Engineer: The target is a DNA-binding helix-turn-helix protein from Selenomonas: MLNIERGEGEVRETKKKTNLLVARVASGKTQRQVAQEAQINERVYQNYEYDENEPRIRTAIRIADALGVKDVRSLWGGNPVRA

The starting nanobody, numbered sequentially along its chain, is: EVQLVESGGGLVQPGGSLRLSCAASGRTSSINVMGWFRQAPGKGRELVASIITANDEKYYPDSVEGRFTISRDNAKRMVYLQMNSLRAEDTAVYYCAAFVLDSSGKEHAYWGQGTQVTVSS

Predicted complex (target, then binder):
């Protein structure tokens, strides 16, 4: 779910704790470790955690594998949208 | 600020079981991830188990999968690590950790003082 309020410049809210970010922290891995295991640039990976971009499906699968997440929907599935 | 206090460590024989407890206090509602890490002498700290507070999703490395279980009791602000089928290589200082993710996505980690687990015949 996106809380769209008071972004600086563009519609940036206080950043949501993205599911990807939380899962990476829970995996005990650094951004660099996940990026290396998923075969992508660390800065590209960081943009995914910050919700600045979305990975293509094969990259998303590699990231999920690196995190030990079996269901990609837990990372990029539709967030519960109540408003 | 979050304060964490571990307990339950001790000496146990191989194949035995042990349950670690972690009491959390302070601004515990802001915690996004709780976990257990361990550090053997001369080694870095490694994840043993973690739990996402929002949905109770749990993570384990292969080395402990199926043997260790993390759980928590929100009412008591407690996190537990049930350790079964213990092996000598599980010998380490075990630390409780809490992670608070700020609005920019930066993680802030809080650590307990650690509790010793020794698996030895």
């Amino acid at each position: 779910m996106l809380n769209i309020e008071r972004g600086e410049g563009e519609v940036r809210e206080t950043k949501k704790k993205t599911n990807l970010l939380v899962a990476r922290v829970a995996s005990g891995k650094t951004q660099r470790q996940v990026a290396q295991e998923a075969q992508i640039n660390e800065r590209v990976y960081q943009n995914y955690e910050y919700d600045e971009n979305e990975p293509r499906i094969r990259t998303a699968i590699r990231i999920a594998d690196a995190l030990g997440v079996k269901d990609v929907r837990s990372l990029w599935g539709g967030n519960p949208v109540r408003a | 600020e979050v304060q964490l206090v571990e307990s339950g460590g001790g000496l146990v024989q191989p194949g035995g079981s042990l349950r670690l407890s972690c009491a959390a206090s302070g601004r515990t509602s802001s915690i996004n991830v709780m976990g257990w890490f361990r550090q053997a002498p001369g080694k870095g700290r490694e994840l043993v188990a973690s739990i996402i507070t929002a949905n109770d999703e749990k993570y384990y490395p292969d080395s402990v999968e199926g043997r260790f279980t993390i759980s928590r009791d929100n009412a008591k602000r407690m996190v537990y690590l049930q350790m079964n089928s213990l092996r000598a290589e599980d010998t380490a200082v075990y630390y409780c950790a809490a992670f608070v993710l700020d609005s920019s996505g930066k993680e802030h980690a809080y650590w307990g003082q650690g509790t010793q687990v020794t698996v030895s015949s």

Analyst: Every structure and binding effect here is a computed prediction and may be mistaken.

Engineer: Does N32D, in the binder's CDR1, do anything to binding?

Analyst: Yes, it is predicted to strengthen it. Asparagine only grazes target K17 and V22, whereas aspartate forms a salt bridge with K17. A similarly sized side chain now complements the lysine's positive charge, which probably explains the gain. Binder L101 also picks up target V25. This candidate becomes the reference, the design to beat.

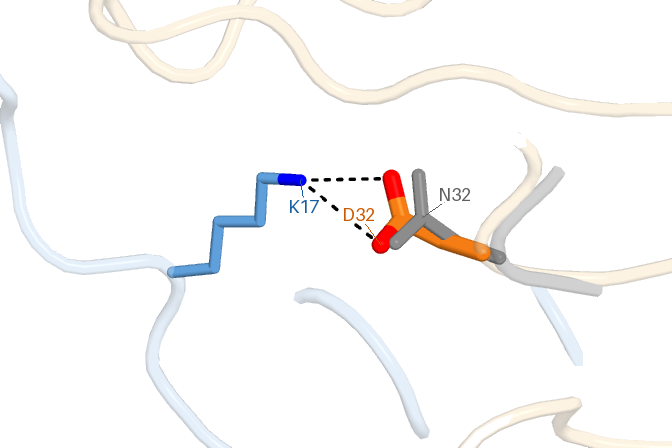
Close-up of N32D beside target K17, with the old side chain gray, the new one orange and target residues blue. Throughout, dashed lines are the polar contacts of just the one model drawn; a bond that most other predictions lack is treated as absent in the text.

Engineer: Imagine a candidate differing from the reference only by L101G, in CDR3. How does its affinity compare?

Analyst: Its predicted affinity is lower. Leucine lies against target K17, L21, V22 and V25, and its backbone hydrogen-bonds to K17. Glycine gives no reliable binding pose, presumably because it removes that hydrophobic surface and loosens the loop. Leucine stays.

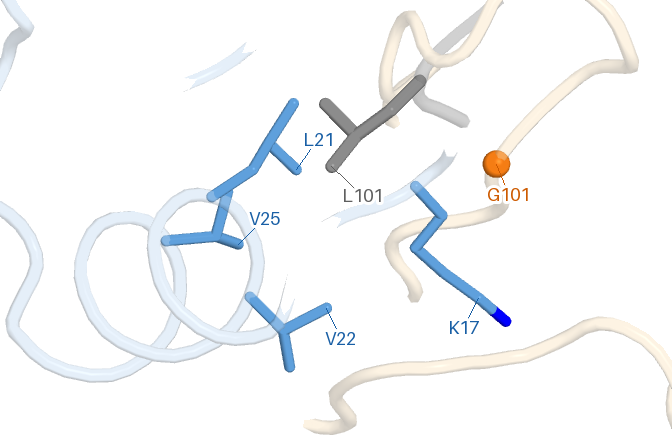
Close-up of L101G with target K17, L21, V22 and V25.

Engineer: Is L101D a favourable change?

Analyst: No, it is predicted to be strongly unfavourable, and it is dropped. Again no dependable pose emerges. Although target K17 is nearby, leucine's other partners are hydrophobic, and burying a carboxylate among them would likely be costly.

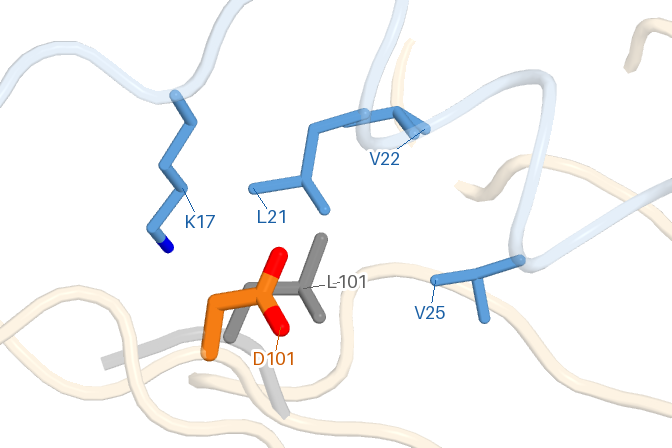
Close-up of L101D laid onto the earlier design's pose, with target K17, L21, V22 and V25.

Engineer: Would you expect S50K, in CDR2, to destabilise the complex?

Analyst: Yes, severely, according to the prediction. Serine sits against target A26 and hydrogen-bonds to its backbone. With lysine, the binder's placement becomes uncertain. I infer that a long side chain has no room so close to the target's helix. The reference keeps serine.

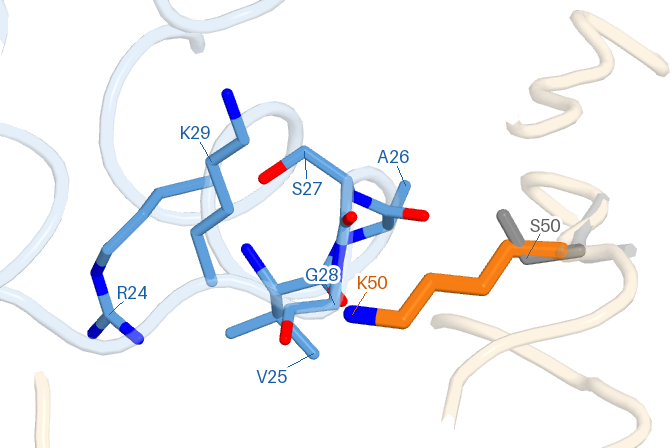
Close-up of S50K laid onto the earlier design's pose, with target residues R24 through K29.

Engineer: Does S103D, in CDR3, affect binding at all?

Analyst: Not really, it is predicted to be neutral. In the reference, serine just brushes target K15, and aspartate makes no lasting contact with the target. A nearby lysine evidently does not guarantee a salt bridge. The change is not kept.

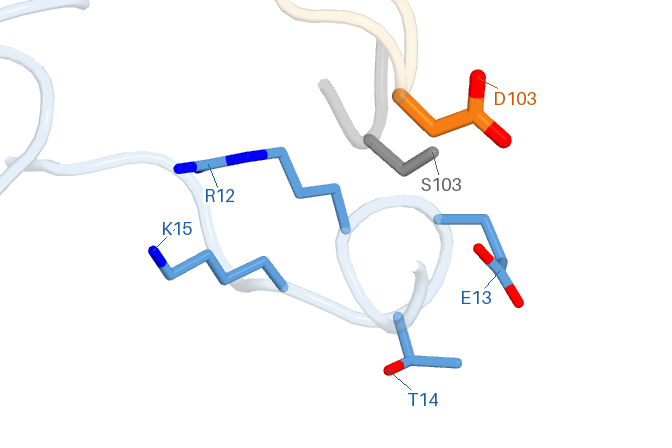
Close-up of S103D with target R12, E13, T14 and K15.

Engineer: Suppose the only change is L101I. How does affinity compare?

Analyst: Predicted affinity is much higher. Isoleucine keeps the backbone hydrogen bond to target K17 and the same partners, K17, L21, V22 and V25, while binder L47 loses touch with target G28. Those contacts don't explain the gain. Isoleucine branches closer to the backbone, so it may fit more snugly or steady the loop. The new reference carries N32D and L101I.

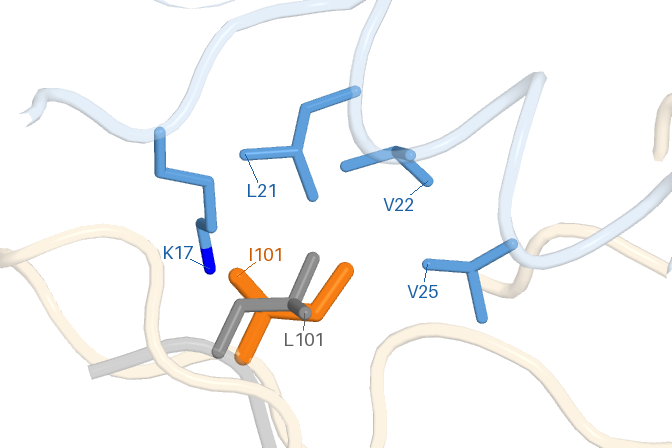
Close-up of L101I with target K17, L21, V22 and V25.

Engineer: Is S50Y favourable for binding?

Analyst: No, it is markedly unfavourable in the prediction. Tyrosine still meets target A26 but loses the hydrogen bond, and the binder shifts. Binder F37 reaches target S27, and binder D62 forms a salt bridge with target K70. However, binder V33 loses target V25, and binder I52 and Y59 lose A26. As with lysine, bulk seems to disrupt a close fit, so serine stays.

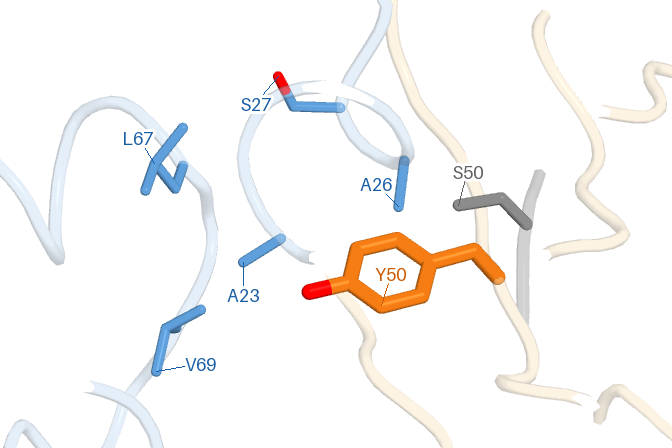
Close-up of S50Y with target A23, A26, S27, L67 and V69.

Engineer: Would E107F, in CDR3, destabilise the complex?

Analyst: Yes, the predicted destabilisation is large. Glutamate forms a salt bridge with target R24 and rests against V25. Phenylalanine keeps only the V25 contact. Either the lost charge or the hydrophobic ring could be responsible, and this candidate cannot separate them. It is set aside.

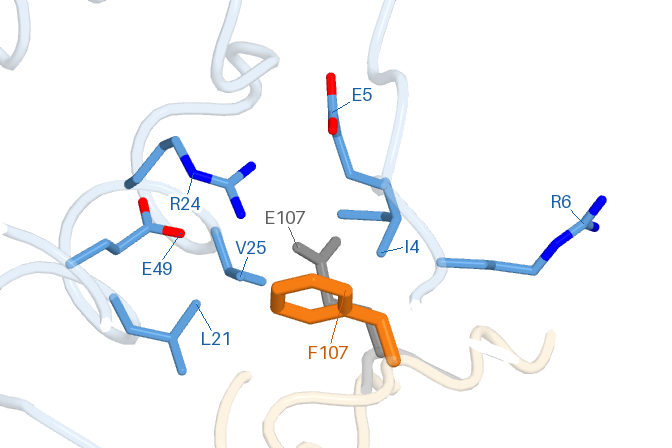
Close-up of E107F with the old binder laid onto the new pose, showing target residues including L21, R24 and V25.

Engineer: Does E57D, in CDR2, do anything to binding?

Analyst: Not really, the predicted effect is neutral. Both acids only skim target S74, so shortening the side chain seems to give up little. The reference is unchanged.

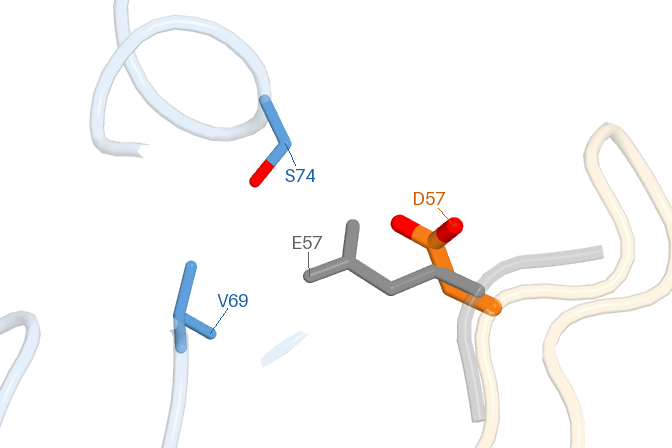
Close-up of E57D with target V69 and S74.

Engineer: Picture the reference with just E107L. Where does its affinity fall?

Analyst: Below the reference's, as modelled. Leucine keeps the contact with target V25 but cannot pair with R24, and binder I101 loses its own contact with V25. A hydrophobic neighbour is apparently not enough to make a hydrophobic side chain suitable here. Glutamate stays.

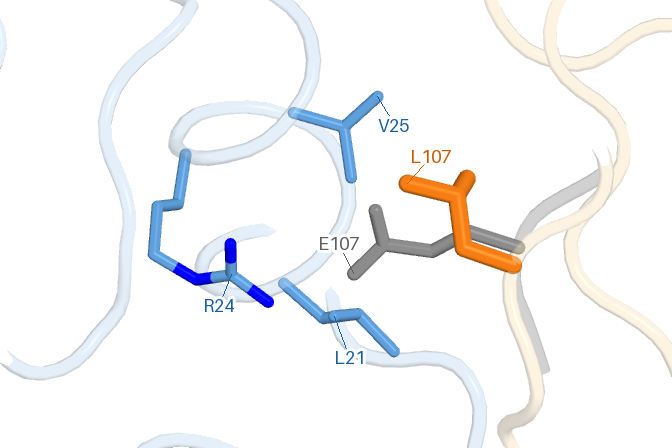
Close-up of E107L with target L21, R24 and V25.

Engineer: Is E107W a favourable change?

Analyst: No, it is computed to be highly unfavourable. Tryptophan touches target V25 and reaches I4, but the R24 salt bridge goes, the pose moves, and binder V33 comes away from V25. The large ring seems to win its extra contact at the expense of the overall fit. It is not adopted.

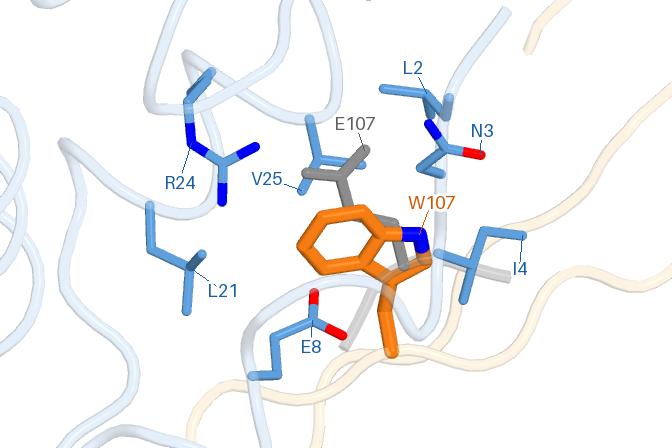
Close-up of E107W with target residues including I4, L21, R24 and V25.

Engineer: Would you expect E107Q to destabilise the complex?

Analyst: No, predicted stability is about the same. Glutamine stays against target V25 and also gives up the R24 salt bridge, so losing that bridge cannot by itself explain the results with phenylalanine, leucine and tryptophan. A flexible side chain with a polar tip may be what matters. With no gain, glutamate stays.

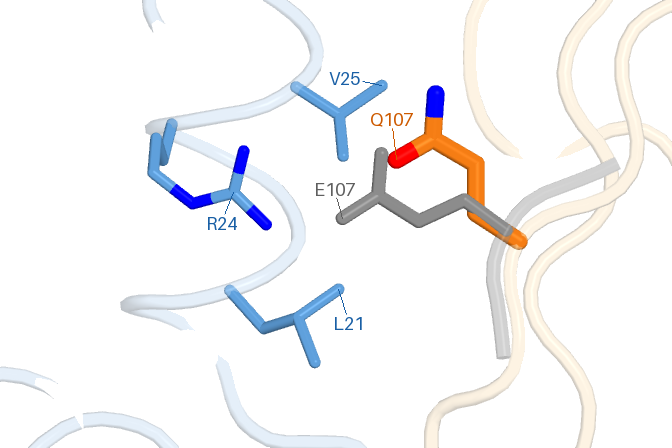
Close-up of E107Q with target L21, R24 and V25.

Engineer: Does D102E, in CDR3, alter binding?

Analyst: Not appreciably, in the prediction. Either acid makes only glancing contact with target K17. Neighbouring binder S103 gains a backbone-to-backbone hydrogen bond with K17, but that brings no clear benefit, and the change is left out.

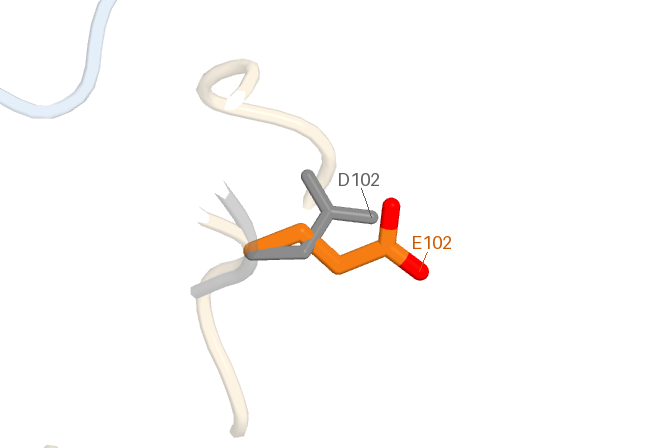
Close-up of D102E, with no target residue near enough to be drawn.

Engineer: Take a candidate differing only by S104N, also in CDR3. How does its affinity compare?

Analyst: Predicted affinity is comparable. Serine brushes target K15 and K16, and asparagine brushes T14 and K15, while binder L47 regains target G28. Trading one faint set of contacts for another appears to matter little. The reference stands.

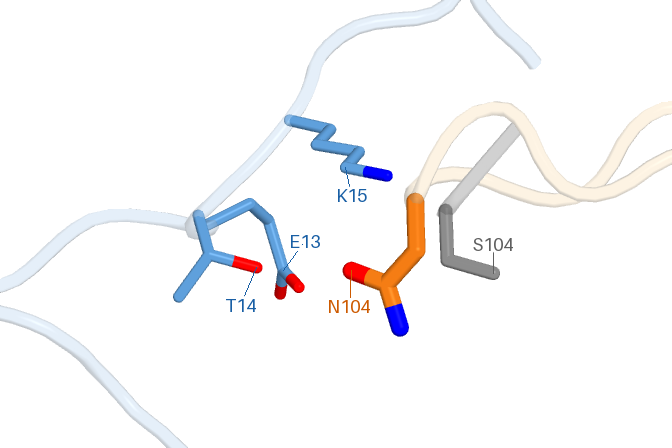
Close-up of S104N with target E13, T14 and K15.

Engineer: Is Y59F, in CDR2, favourable?

Analyst: Yes, it is predicted to be favourable. The ring keeps its contacts with target A23, A26 and V69 and adds S27. Removing the hydroxyl plausibly lets it settle better on this largely nonpolar patch. The backbone hydrogen bond between binder S103 and target K17 appears too, although it brought no clear gain with D102E. Y59F joins N32D and L101I in the reference.

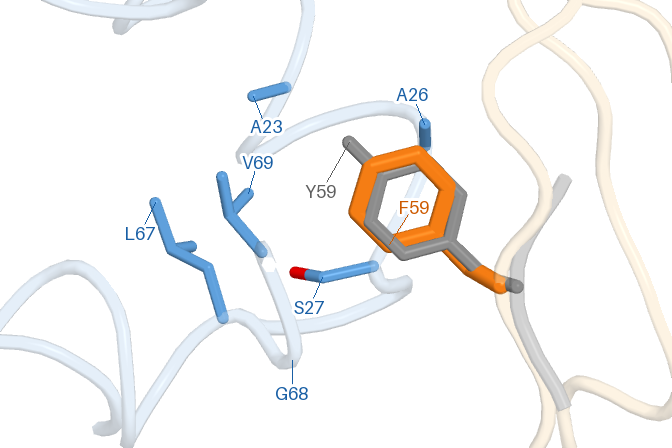
Close-up of Y59F with target A23, A26, S27, L67, G68 and V69.

Engineer: Would G105D, in CDR3, destabilise the complex?

Analyst: No, stability is expected to stay similar. Glycine lightly touches target K16, K17 and L21, whereas aspartate lies against L21 and the target's Y50. Binder D32 adds close contact with K17, but binder S103 loses its hydrogen bond to that residue. Gains and losses may cancel, and glycine stays.

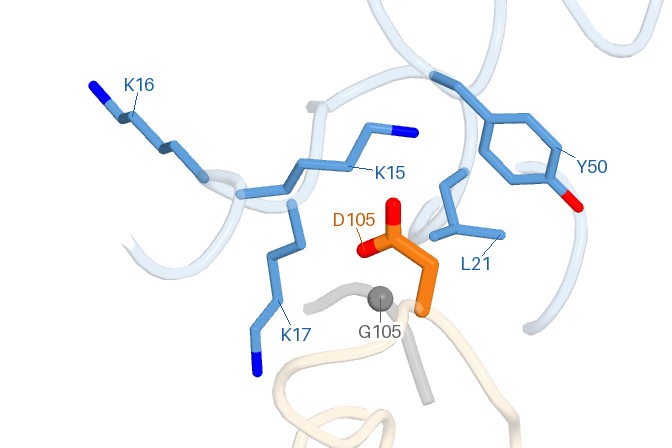
Close-up of G105D with target K15, K16, K17, L21 and Y50.

Engineer: Does I101L do anything to binding in this reference?

Analyst: Yes, it is predicted to weaken it greatly. Leucine still meets target K17, V22 and V25, but the pose shifts and the L21 contact disappears. Both binder residues 101 and 103 lose their backbone hydrogen bonds to K17. This supports the idea that isoleucine's shape helps seat the loop, and isoleucine is retained.

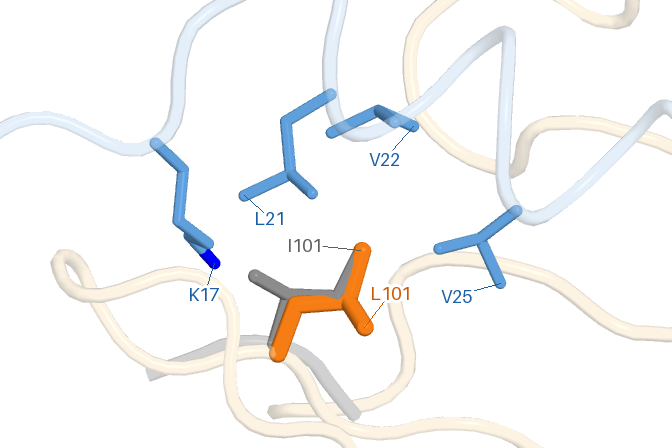
Close-up of I101L with target K17, L21, V22 and V25.

Engineer: Imagine the reference with only E107R. How does its affinity compare?

Analyst: It is roughly unchanged in the prediction. In this reference, glutamate touches target V25 without a salt bridge to R24. Arginine keeps the V25 contact, while binder S103 loses its hydrogen bond to target K17. Tolerance of a reversed charge suggests that polarity and flexibility count for more here than the sign of the charge. The change is not carried forward.

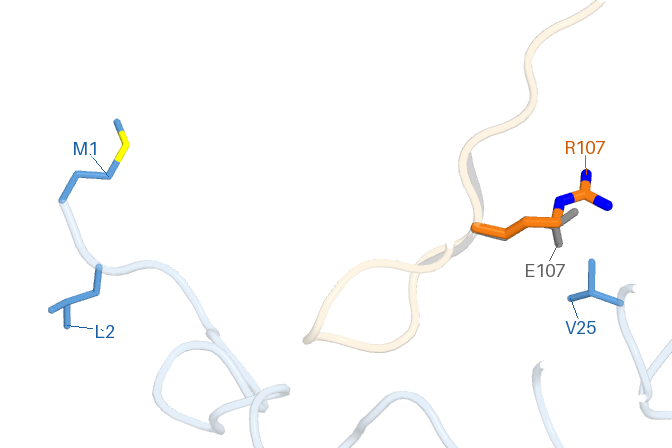
Close-up of E107R with target M1, L2 and V25.

Engineer: Which design comes out best overall?

Analyst: The one combining N32D, Y59F and L101I. It is predicted to bind far better than the starting nanobody, with a confidently modelled interface. Its sequence is: EVQLVESGGGLVQPGGSLRLSCAASGRTSSIDVMGWFRQAPGKGRELVASIITANDEKFYPDSVEGRFTISRDNAKRMVYLQMNSLRAEDTAVYYCAAFVIDSSGKEHAYWGQGTQVTVSS

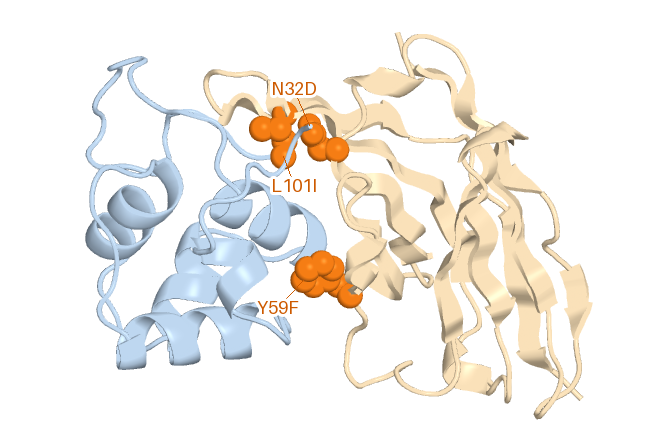
The whole final complex, with the target pale blue, the binder pale orange and side chains that differ from the start as orange spheres.

Engineer: What does this target want from a binder?

Analyst: The predictions favour close, mostly hydrophobic coverage of the target's helix from L21 to S27, with polar contacts to loop residue K17. On the binder, that means isoleucine at 101, aspartate at 32 to pair with K17, and phenylalanine at 59 against target A23, A26, S27 and V69. Position 50 is best left as a small serine, hydrogen-bonded to the backbone of target A26. Binder V33, L47, I52 and F99 complete the contact surface, though none is varied here.

Binder position 107 favours a flexible polar side chain, whether glutamate, glutamine or arginine. The changes tried at 57 and 102 through 105 make little predicted difference. The predictions argue against bulk at 50, hydrophobic or aromatic side chains at 107, and glycine or aspartate at 101, where even leucine falls well short of isoleucine.